Designing a minibinder against an Acidobacteriota transferase domain

The target is a PII-uridylyltransferase/glutamine-synthetase adenylyltransferase domain-containing protein from Acidobacteriota: MLDVYFATRYLQLRDRVPDEDDDRSTRGVLDRLYEAGSIETEDYAAMRDGYALLRALEHHLRLIVGRSTKLPATDHPALRDLARKLNYASANHLTEDLSAHMKKIRAAYDHITKG

The starting minibinder has 65 residues: QSLAEKIRRLMREELKYQLKIVPKLKGKLSDDQLKILKRLARNHFNEYGEDYGITEEEYDAIMNA

The predicted pose of the binder on its target:
């Protein structure tokens, strides 16, 4: 799933923050960029929290549709429980929270790439 | 609108937005560094583009902006 990759890779290249051989996860990269001073606290939190939701969503979708990246054309019966599995009261609450996280990620990207 | 359709639309908007970052980084990175990001963009488009409804033509237009 395409989440925060471009901003993190830009910052890694700009600030020469290498990958760790034993931790190349997006969360690990974000933590190292923050420790290096490459991203501010609000941008780090926005990308960290938004990535966590996107990762959890991808994990549950893979359980429903296997290792495919494709979503079903219509709601699969197991999709009806997706919001509950992610601790949302409804599908609408899930999609509203996802949209809110994406807006915060976009604001972080704009801030990071502006300079 | 189904849940799957809502999620697909949100992910399509996110993928397009992230791809649009790459040309904005022109002049902020060396040509070799930008080439690395362009390769990453191509790999993500190949993996996710079809599912989220981004055509090859739309991808090329974004990356060449």
């Amino acid at each position: 799933m395409l989440d925060v990759y471009f901003a993190t890779r830009y910052l890694q290249l700009r600030d020469r923050v290498p990958d760790e051989d034993d931790d190349r996860s997006t969360r690990g990269v974000l933590d190292r960029l923050y420790e290096a001073g490459s991203i501010e606290t609000e941008d780090y939190a926005a990308m960290r929290d938004g990535y966590a939701l996107l990762r959890a969503l991808e994990h549950h979708l893979r359980l429903i549709v296997g290792r495919s990246t494709k979503l079903p054309a219509t709601d699969h019966p197991a999709l009806r429980d997706l919001a509950r599995k992610l601790n949302y009261a409804s599908a609408n609450h899930l999609t509203e929270d996802l949209s809110a996280h994406m807006k915060k990620i976009r604001a972080a990207y704009d801030h990071i790439t502006k300079g | 609108q189904s849940l799957a359709e809502k999620i697909r639309r949100l992910m399509r908007e996110e993928l397009k937005y992230q791809l649009k970052i790459v040309p904005k980084l022109k002049g902020k990175l060396s040509d070799d560094q930008l080439k690395i990001l362009k390769r990453l963009a191509r790999n993500h488009f190949n993996e996710y583009g079809e599912d989220y409804g981004i055509t090859e033509e739309e991808y090329d237009a974004i990356m060449n902006a």

Two binder helices cover the site. The first runs past target L82, L57, L54 and M102 toward Y109 and T113, while the second lies against target F6, R9 and L13. All structures and outcomes here are computed predictions, untested by experiment. Each candidate is made from and compared with the parent sequence, meaning the best design so far.

1. Do L3->M and K6->R help, hurt or make no difference? In the first helix, binder L3 touches target L82 and A91, and binder K6 hydrogen-bonds to target N92. They hurt predicted binding, so the parent stays. The methionine also reaches target L79 and L94, and the arginine keeps the hydrogen bond, so the contacts do not explain the loss.

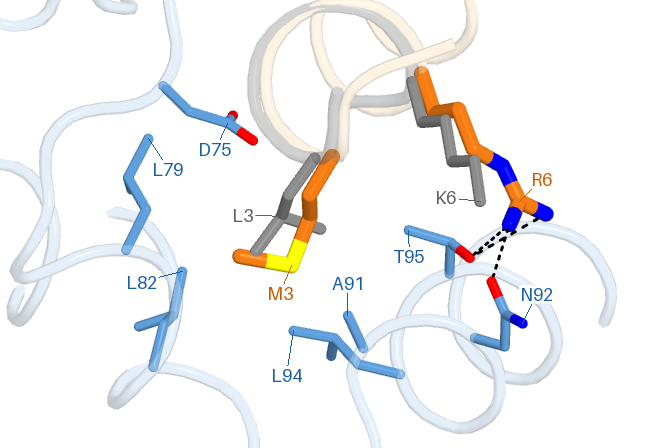
L3->M and K6->R near target L82, A91 and N92, with old side chains gray, new ones orange and target residues blue. Each close-up shows one of several predicted models, with close polar atoms joined by dashes; the text goes by what most predictions agree on, which may be fewer bonds.

2. Is binding preserved, improved or reduced by L3->M, A4->L and I7->E? Binder L3 and A4 make backbone hydrogen bonds to target D75, and binder I7 rests against target L57 and L71. Predicted binding is greatly reduced, and the changes are dropped. No reliable pose emerges. Burying a glutamate among leucines is a plausible cause, though it is not tested alone.

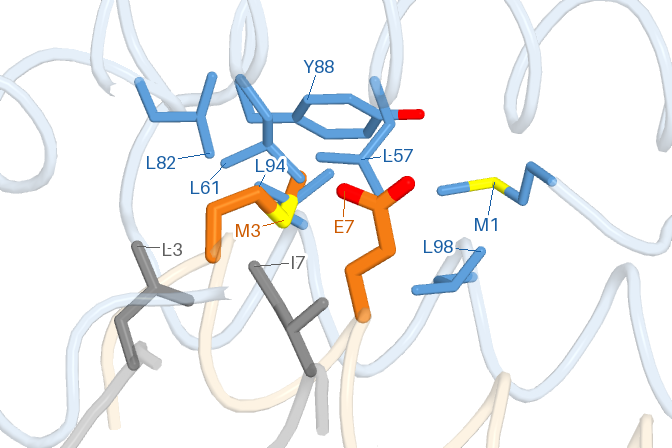
L3->M and I7->E laid onto the parent's pose, near target L57, L61 and L82.

3. Is a candidate with K6->R and E14->F a downgrade? Binder K6 meets target N92 and T95, while binder E14, midway along the first helix, touches target M102 and forms a salt bridge with R106. No, it is a predicted upgrade and becomes the parent sequence. The phenylalanine nestles among target L54, M102 and I105, and the arginine adds a hydrogen bond to target T95. Filling that hydrophobic patch may outweigh losing the salt bridge and the bonds to target D75 and P72, but neither change is isolated.

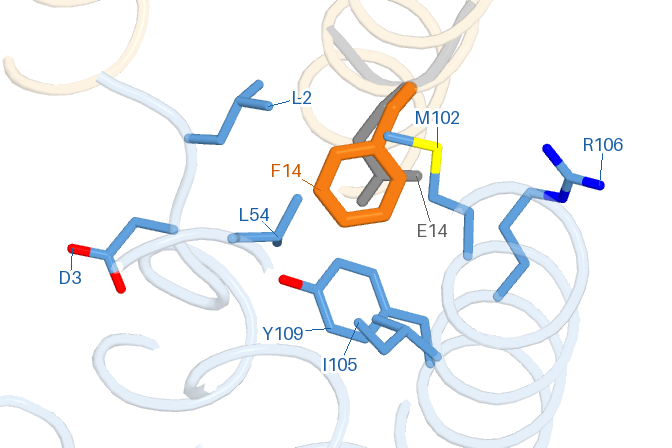
E14->F with target L54, M102, I105 and R106.

4. Do L10->I and L40->V make the binder bind better? Binder L10 lies against target T95, L98, S99 and M102, and binder L40, in the second helix, against target Y5 and R9. No, predicted binding stays about the same, and the parent is kept. The isoleucine loses target M102, and the valine trades target R9 for F6. Both remain hydrophobic, which may explain the tolerance.

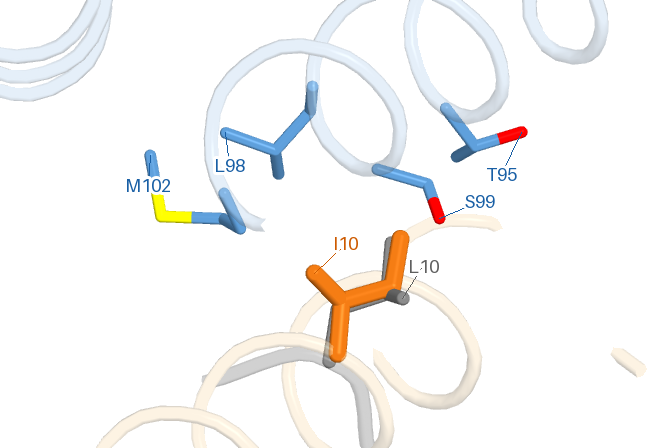
L10->I with target T95, L98, S99 and M102.

5. Do L3->A and I7->K strengthen or weaken the complex? Binder L3 sits against target L82, A91 and L94, and binder I7 against target L57 and L71. They weaken the modelled complex severely and are discarded. The binder cannot be placed with confidence. As in candidate 2, a charge at position 7 probably suits the leucines poorly, and shrinking position 3 may remove packing too.

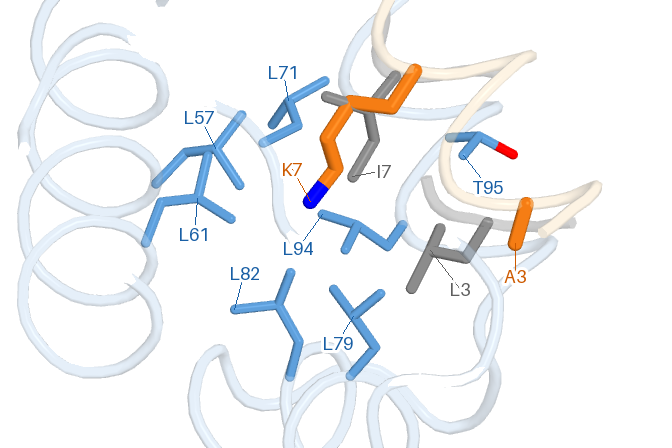
I7->K and L3->A laid onto the parent's pose, near target L57, L71 and L82.

6. Are S2->T and Y17->Q helpful, harmful or neutral? Binder S2, in the opening loop, grazes target T74. Binder Y17 lies on target R106 and Y109, hydrogen-bonding to D110 and the R106 backbone. They are predicted to be neutral, so the parent stands. The threonine still only grazes, and the glutamine retains just the contact with target R106, suggesting that the tyrosine's hydrogen bonds add little.

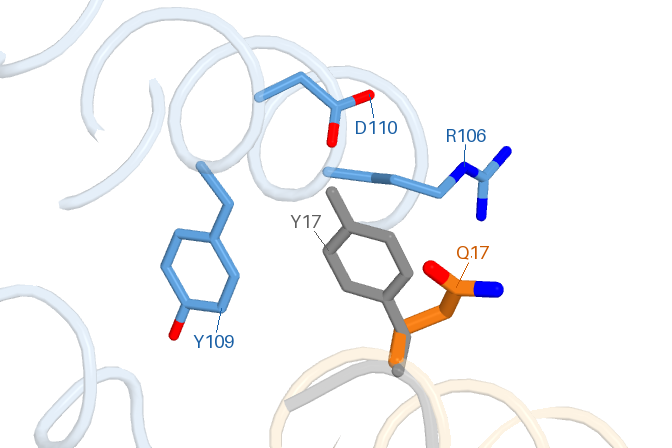
Y17->Q with target R106, Y109 and D110.

7. Does binding hold, rise or fall after S2->I and K28->F? Binder S2 skims target T74, and binder K28, ending the first helix, hydrogen-bonds to the backbone of target T113 and K114. Predicted binding falls sharply, and neither change is kept. The isoleucine meets target T74 and D75, and the phenylalanine turns to target Y10. Its ring cannot replace the lysine's bonds at the end of the target helix, which may account for part of the loss.

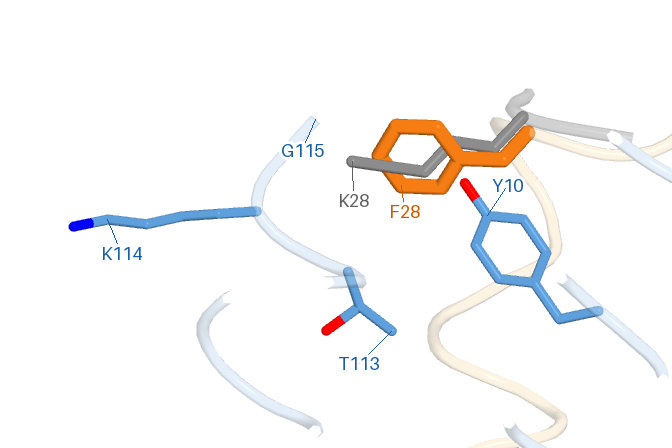
K28->F with target Y10, T113 and K114.

8. Should K28->N, L40->Y and Y52->K count as a step down? Binder K28 bonds to the backbone of target T113 and K114, binder L40 touches target Y5 and R9, and binder Y52, in the second helix, brushes target L71. Yes, a large predicted step down, so the parent remains. With no dependable pose, the cause is unclear. Crowding by the bulkier tyrosine is one possibility.

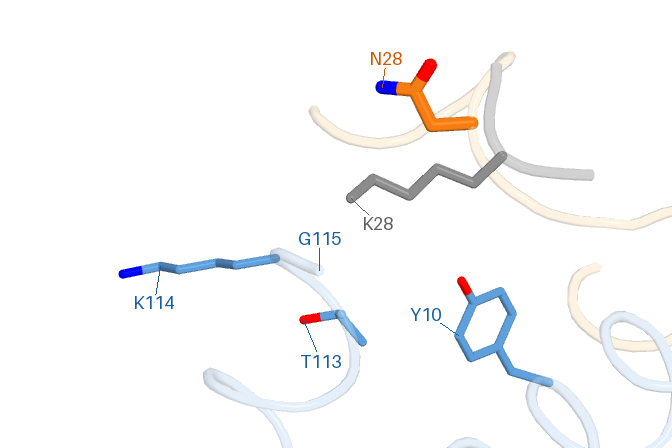
K28->N laid onto the parent's pose, near target Y10, T113 and K114.

9. Do Q18->E and K28->F tighten binding? Binder Q18, in the first helix, touches target F6 and hydrogen-bonds to Y109 and the D3 backbone, while binder K28 holds the backbone of target T113 and K114. No, binding is predicted to be worse, and both are set aside. The glutamate keeps target F6 and Y109 but loses D3, and the phenylalanine finds no lasting partner. Glutamate cannot donate a hydrogen bond as glutamine does and may repel the aspartate, though the missing lysine could also matter.

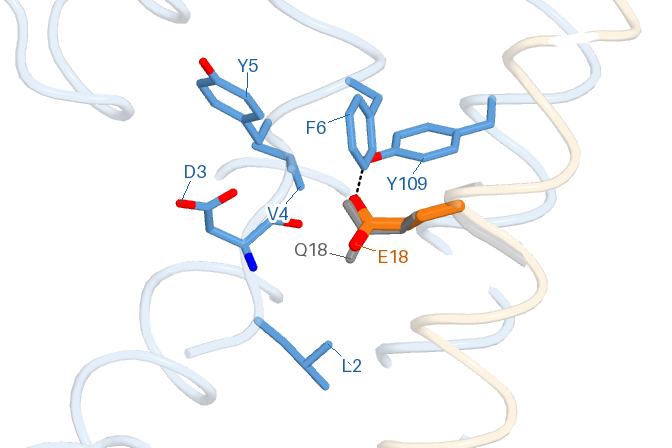
Q18->E with target D3, F6 and Y109.

10. Is the complex stronger or weaker with L3->I, L19->I and L25->H? Along the first helix, binder L3 contacts target L82, A91 and L94, binder L19 contacts target F6, and binder L25 contacts target Y10 and T113. It is predicted to be much weaker, leaving the parent in place. Position 3 now meets target L79 and A91, position 19 only brushes target L2, and the histidine shifts to target Y109. Disturbed hydrophobic packing at several points probably adds up.

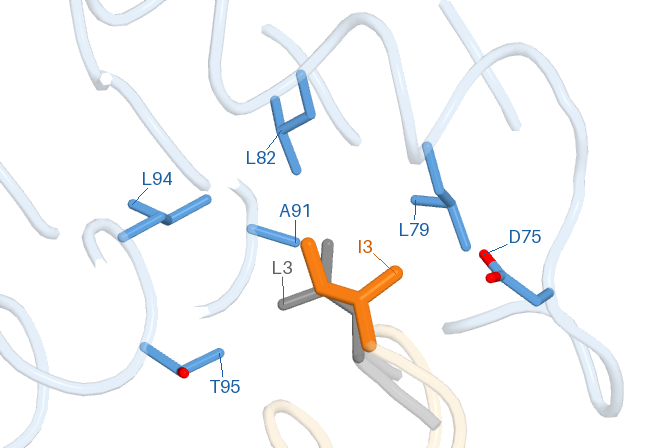
L3->I with target L79, L82, A91 and L94.

11. Do K24->R and K28->H help, hurt or neither? Binder K24, late in the first helix, has no steady partner, while binder K28 bonds to the backbone of target T113 and K114. Neither, by prediction, so the parent is retained. The arginine forms a salt bridge with target D110 and a hydrogen bond to T113, but sits near the like charge of target K114. The histidine makes no consistent contact, so gain and loss may cancel.

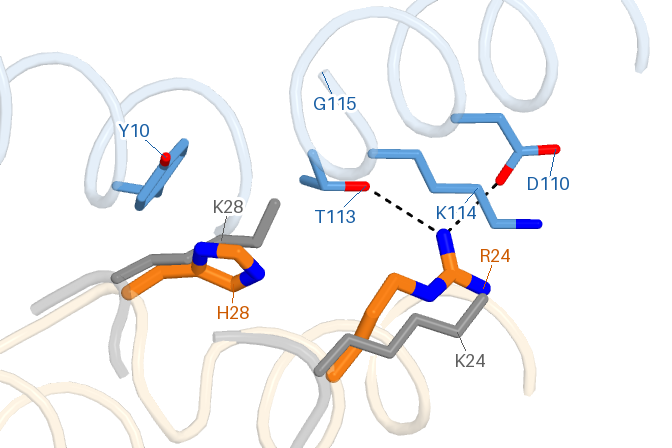
K24->R and K28->H with target D110, T113 and K114.

12. Are S2->D and Y52->Q a downgrade? Binder S2 and Y52 only skim target T74 and L71, respectively. No, the computed result is essentially a lateral move, and it is not carried forward. The aspartate rests on target T74, and the glutamine lightly touches target M1 and T69. Both positions seem peripheral enough to accept these polar side chains.

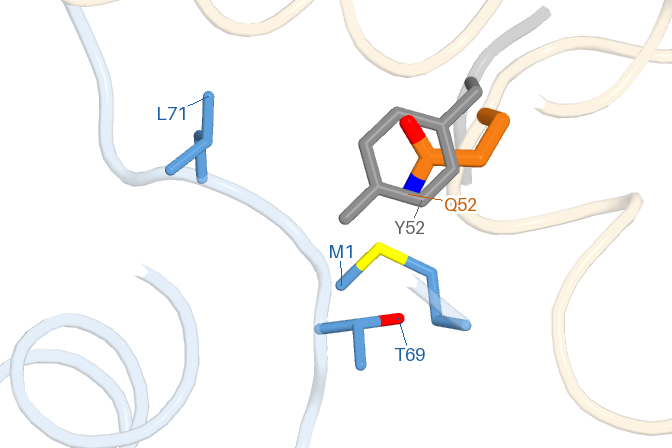
Y52->Q with target M1, T69 and L71.

13. Does the binder hold better with Y17->K and L25->I? Binder Y17 engages target R106, Y109 and D110, and binder L25 lies on target Y10 and T113. No, predicted binding is far worse, and the parent stays. There is no trustworthy pose to inspect. Since glutamine is tolerated at position 17, losing the ring seems an insufficient explanation. The lysine may be repelled by target R106, or the isoleucine may fit poorly.

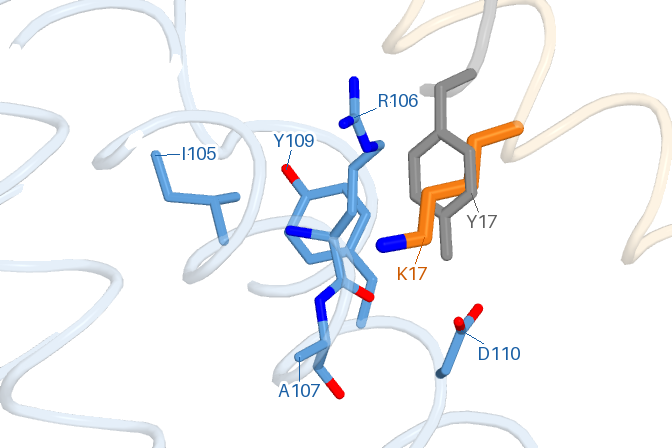
Y17->K laid onto the parent's pose, near target R106, Y109 and D110.

14. Do E5->N, Q18->R and L19->M strengthen or weaken the complex? In the first helix, binder E5 touches target T74, binder Q18 spans target D3, F6 and Y109, and binder L19 touches target F6. They weaken the predicted complex and are dropped. The arginine gains a salt bridge with target D3 but loses Y109, while the asparagine and methionine scarcely reach the target. The new charge pair apparently does not repay the lost contacts.

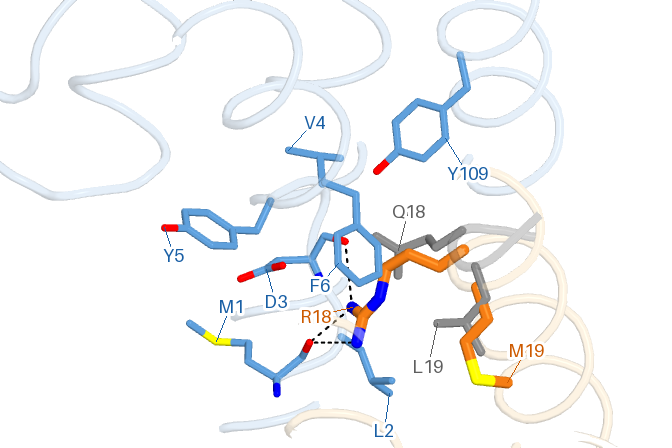
Q18->R and L19->M with target D3, F6 and Y109.

15. How do Y17->F and L25->V rate: helpful, harmful or neutral? Binder Y17 lies on target Y109 and hydrogen-bonds to D110 and the R106 backbone, and binder L25 meets target Y10 and T113. They help predicted binding, and both enter the parent sequence. The phenylalanine rests on target R106 and Y109 without those bonds, the valine keeps the leucine's partners, and binder I21 moves from target Y109 to A7 and Y10. Slightly smaller nonpolar side chains may let the helix settle better, though their contributions cannot be separated.

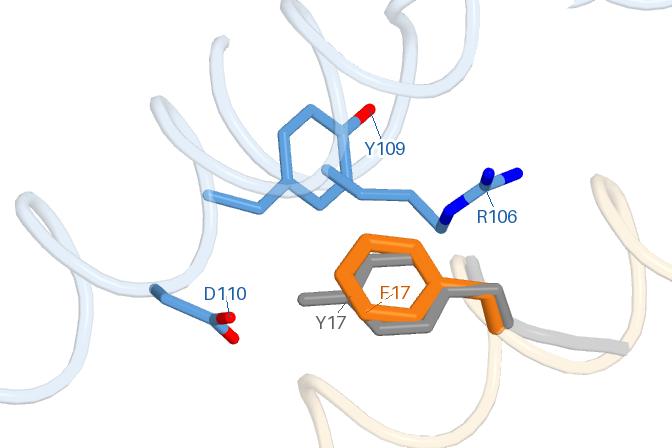
Y17->F with target R106, Y109 and D110.

16. Is binding preserved, improved or reduced following K24->R, H44->Q and E47->K? In this parent, binder K24 pairs with target D110 and touches T113. In the second helix, binder H44 touches target F6, and binder E47 touches target T69. Predicted binding is improved, and all three are kept. The arginine retains the same partners, the glutamine contacts target L2, V4 and F6, and the new lysine forms a salt bridge with target D3. A better fit around the target's N-terminus is a plausible reason, even though binder Q18 loses its bond to the target D3 backbone.

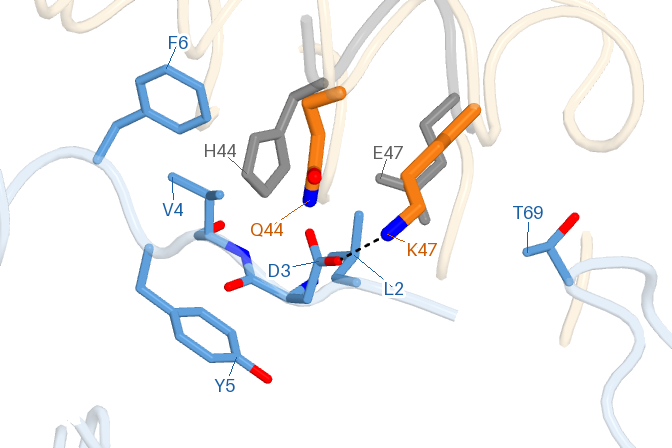
H44->Q and E47->K with target L2, D3, V4, F6 and T69.

The best design is candidate 16, which carries K6->R, E14->F, Y17->F, K24->R, L25->V, H44->Q and E47->K. It has a confidently modelled interface and is predicted to bind far better than the start.

Its sequence is: QSLAERIRRLMREFLKFQLKIVPRVKGKLSDDQLKILKRLARNQFNKYGEDYGITEEEYDAIMNA

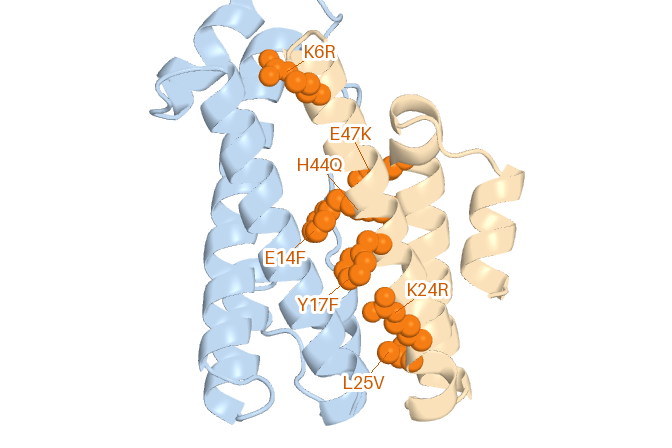
The whole final complex, with the target pale blue, the binder pale orange and side chains that differ from the start as orange spheres.

What does this target want from a binder? The predictions favor a long hydrophobic face on the first helix. Binder L3, I7, L10 and M11 cover the leucine-rich surface, and binder F14 sits among target L54, M102 and I105. Farther along, binder F17 lies on target R106 and Y109, and the compact V25 on target Y10 and T113. From the second helix, binder L37, L40 and A41 gather around target F6.

Around that core, the predictions favor matched polar groups: glutamine at binder position 18 to bond with target Y109 and the N-terminal backbone, glutamine at 44 beside that same terminus, and positive residues at 24 and 47 facing target D110 and D3. Lysine at binder position 28 suits the backbone near target T113, although histidine is tolerated alongside K24->R.

The predictions disfavor candidates with a charge at binder position 7, 17 or 18, a replacement for L3 or L19, histidine or isoleucine at 25, or phenylalanine or asparagine at 28. Every candidate combines changes, so each of these preferences is an inference.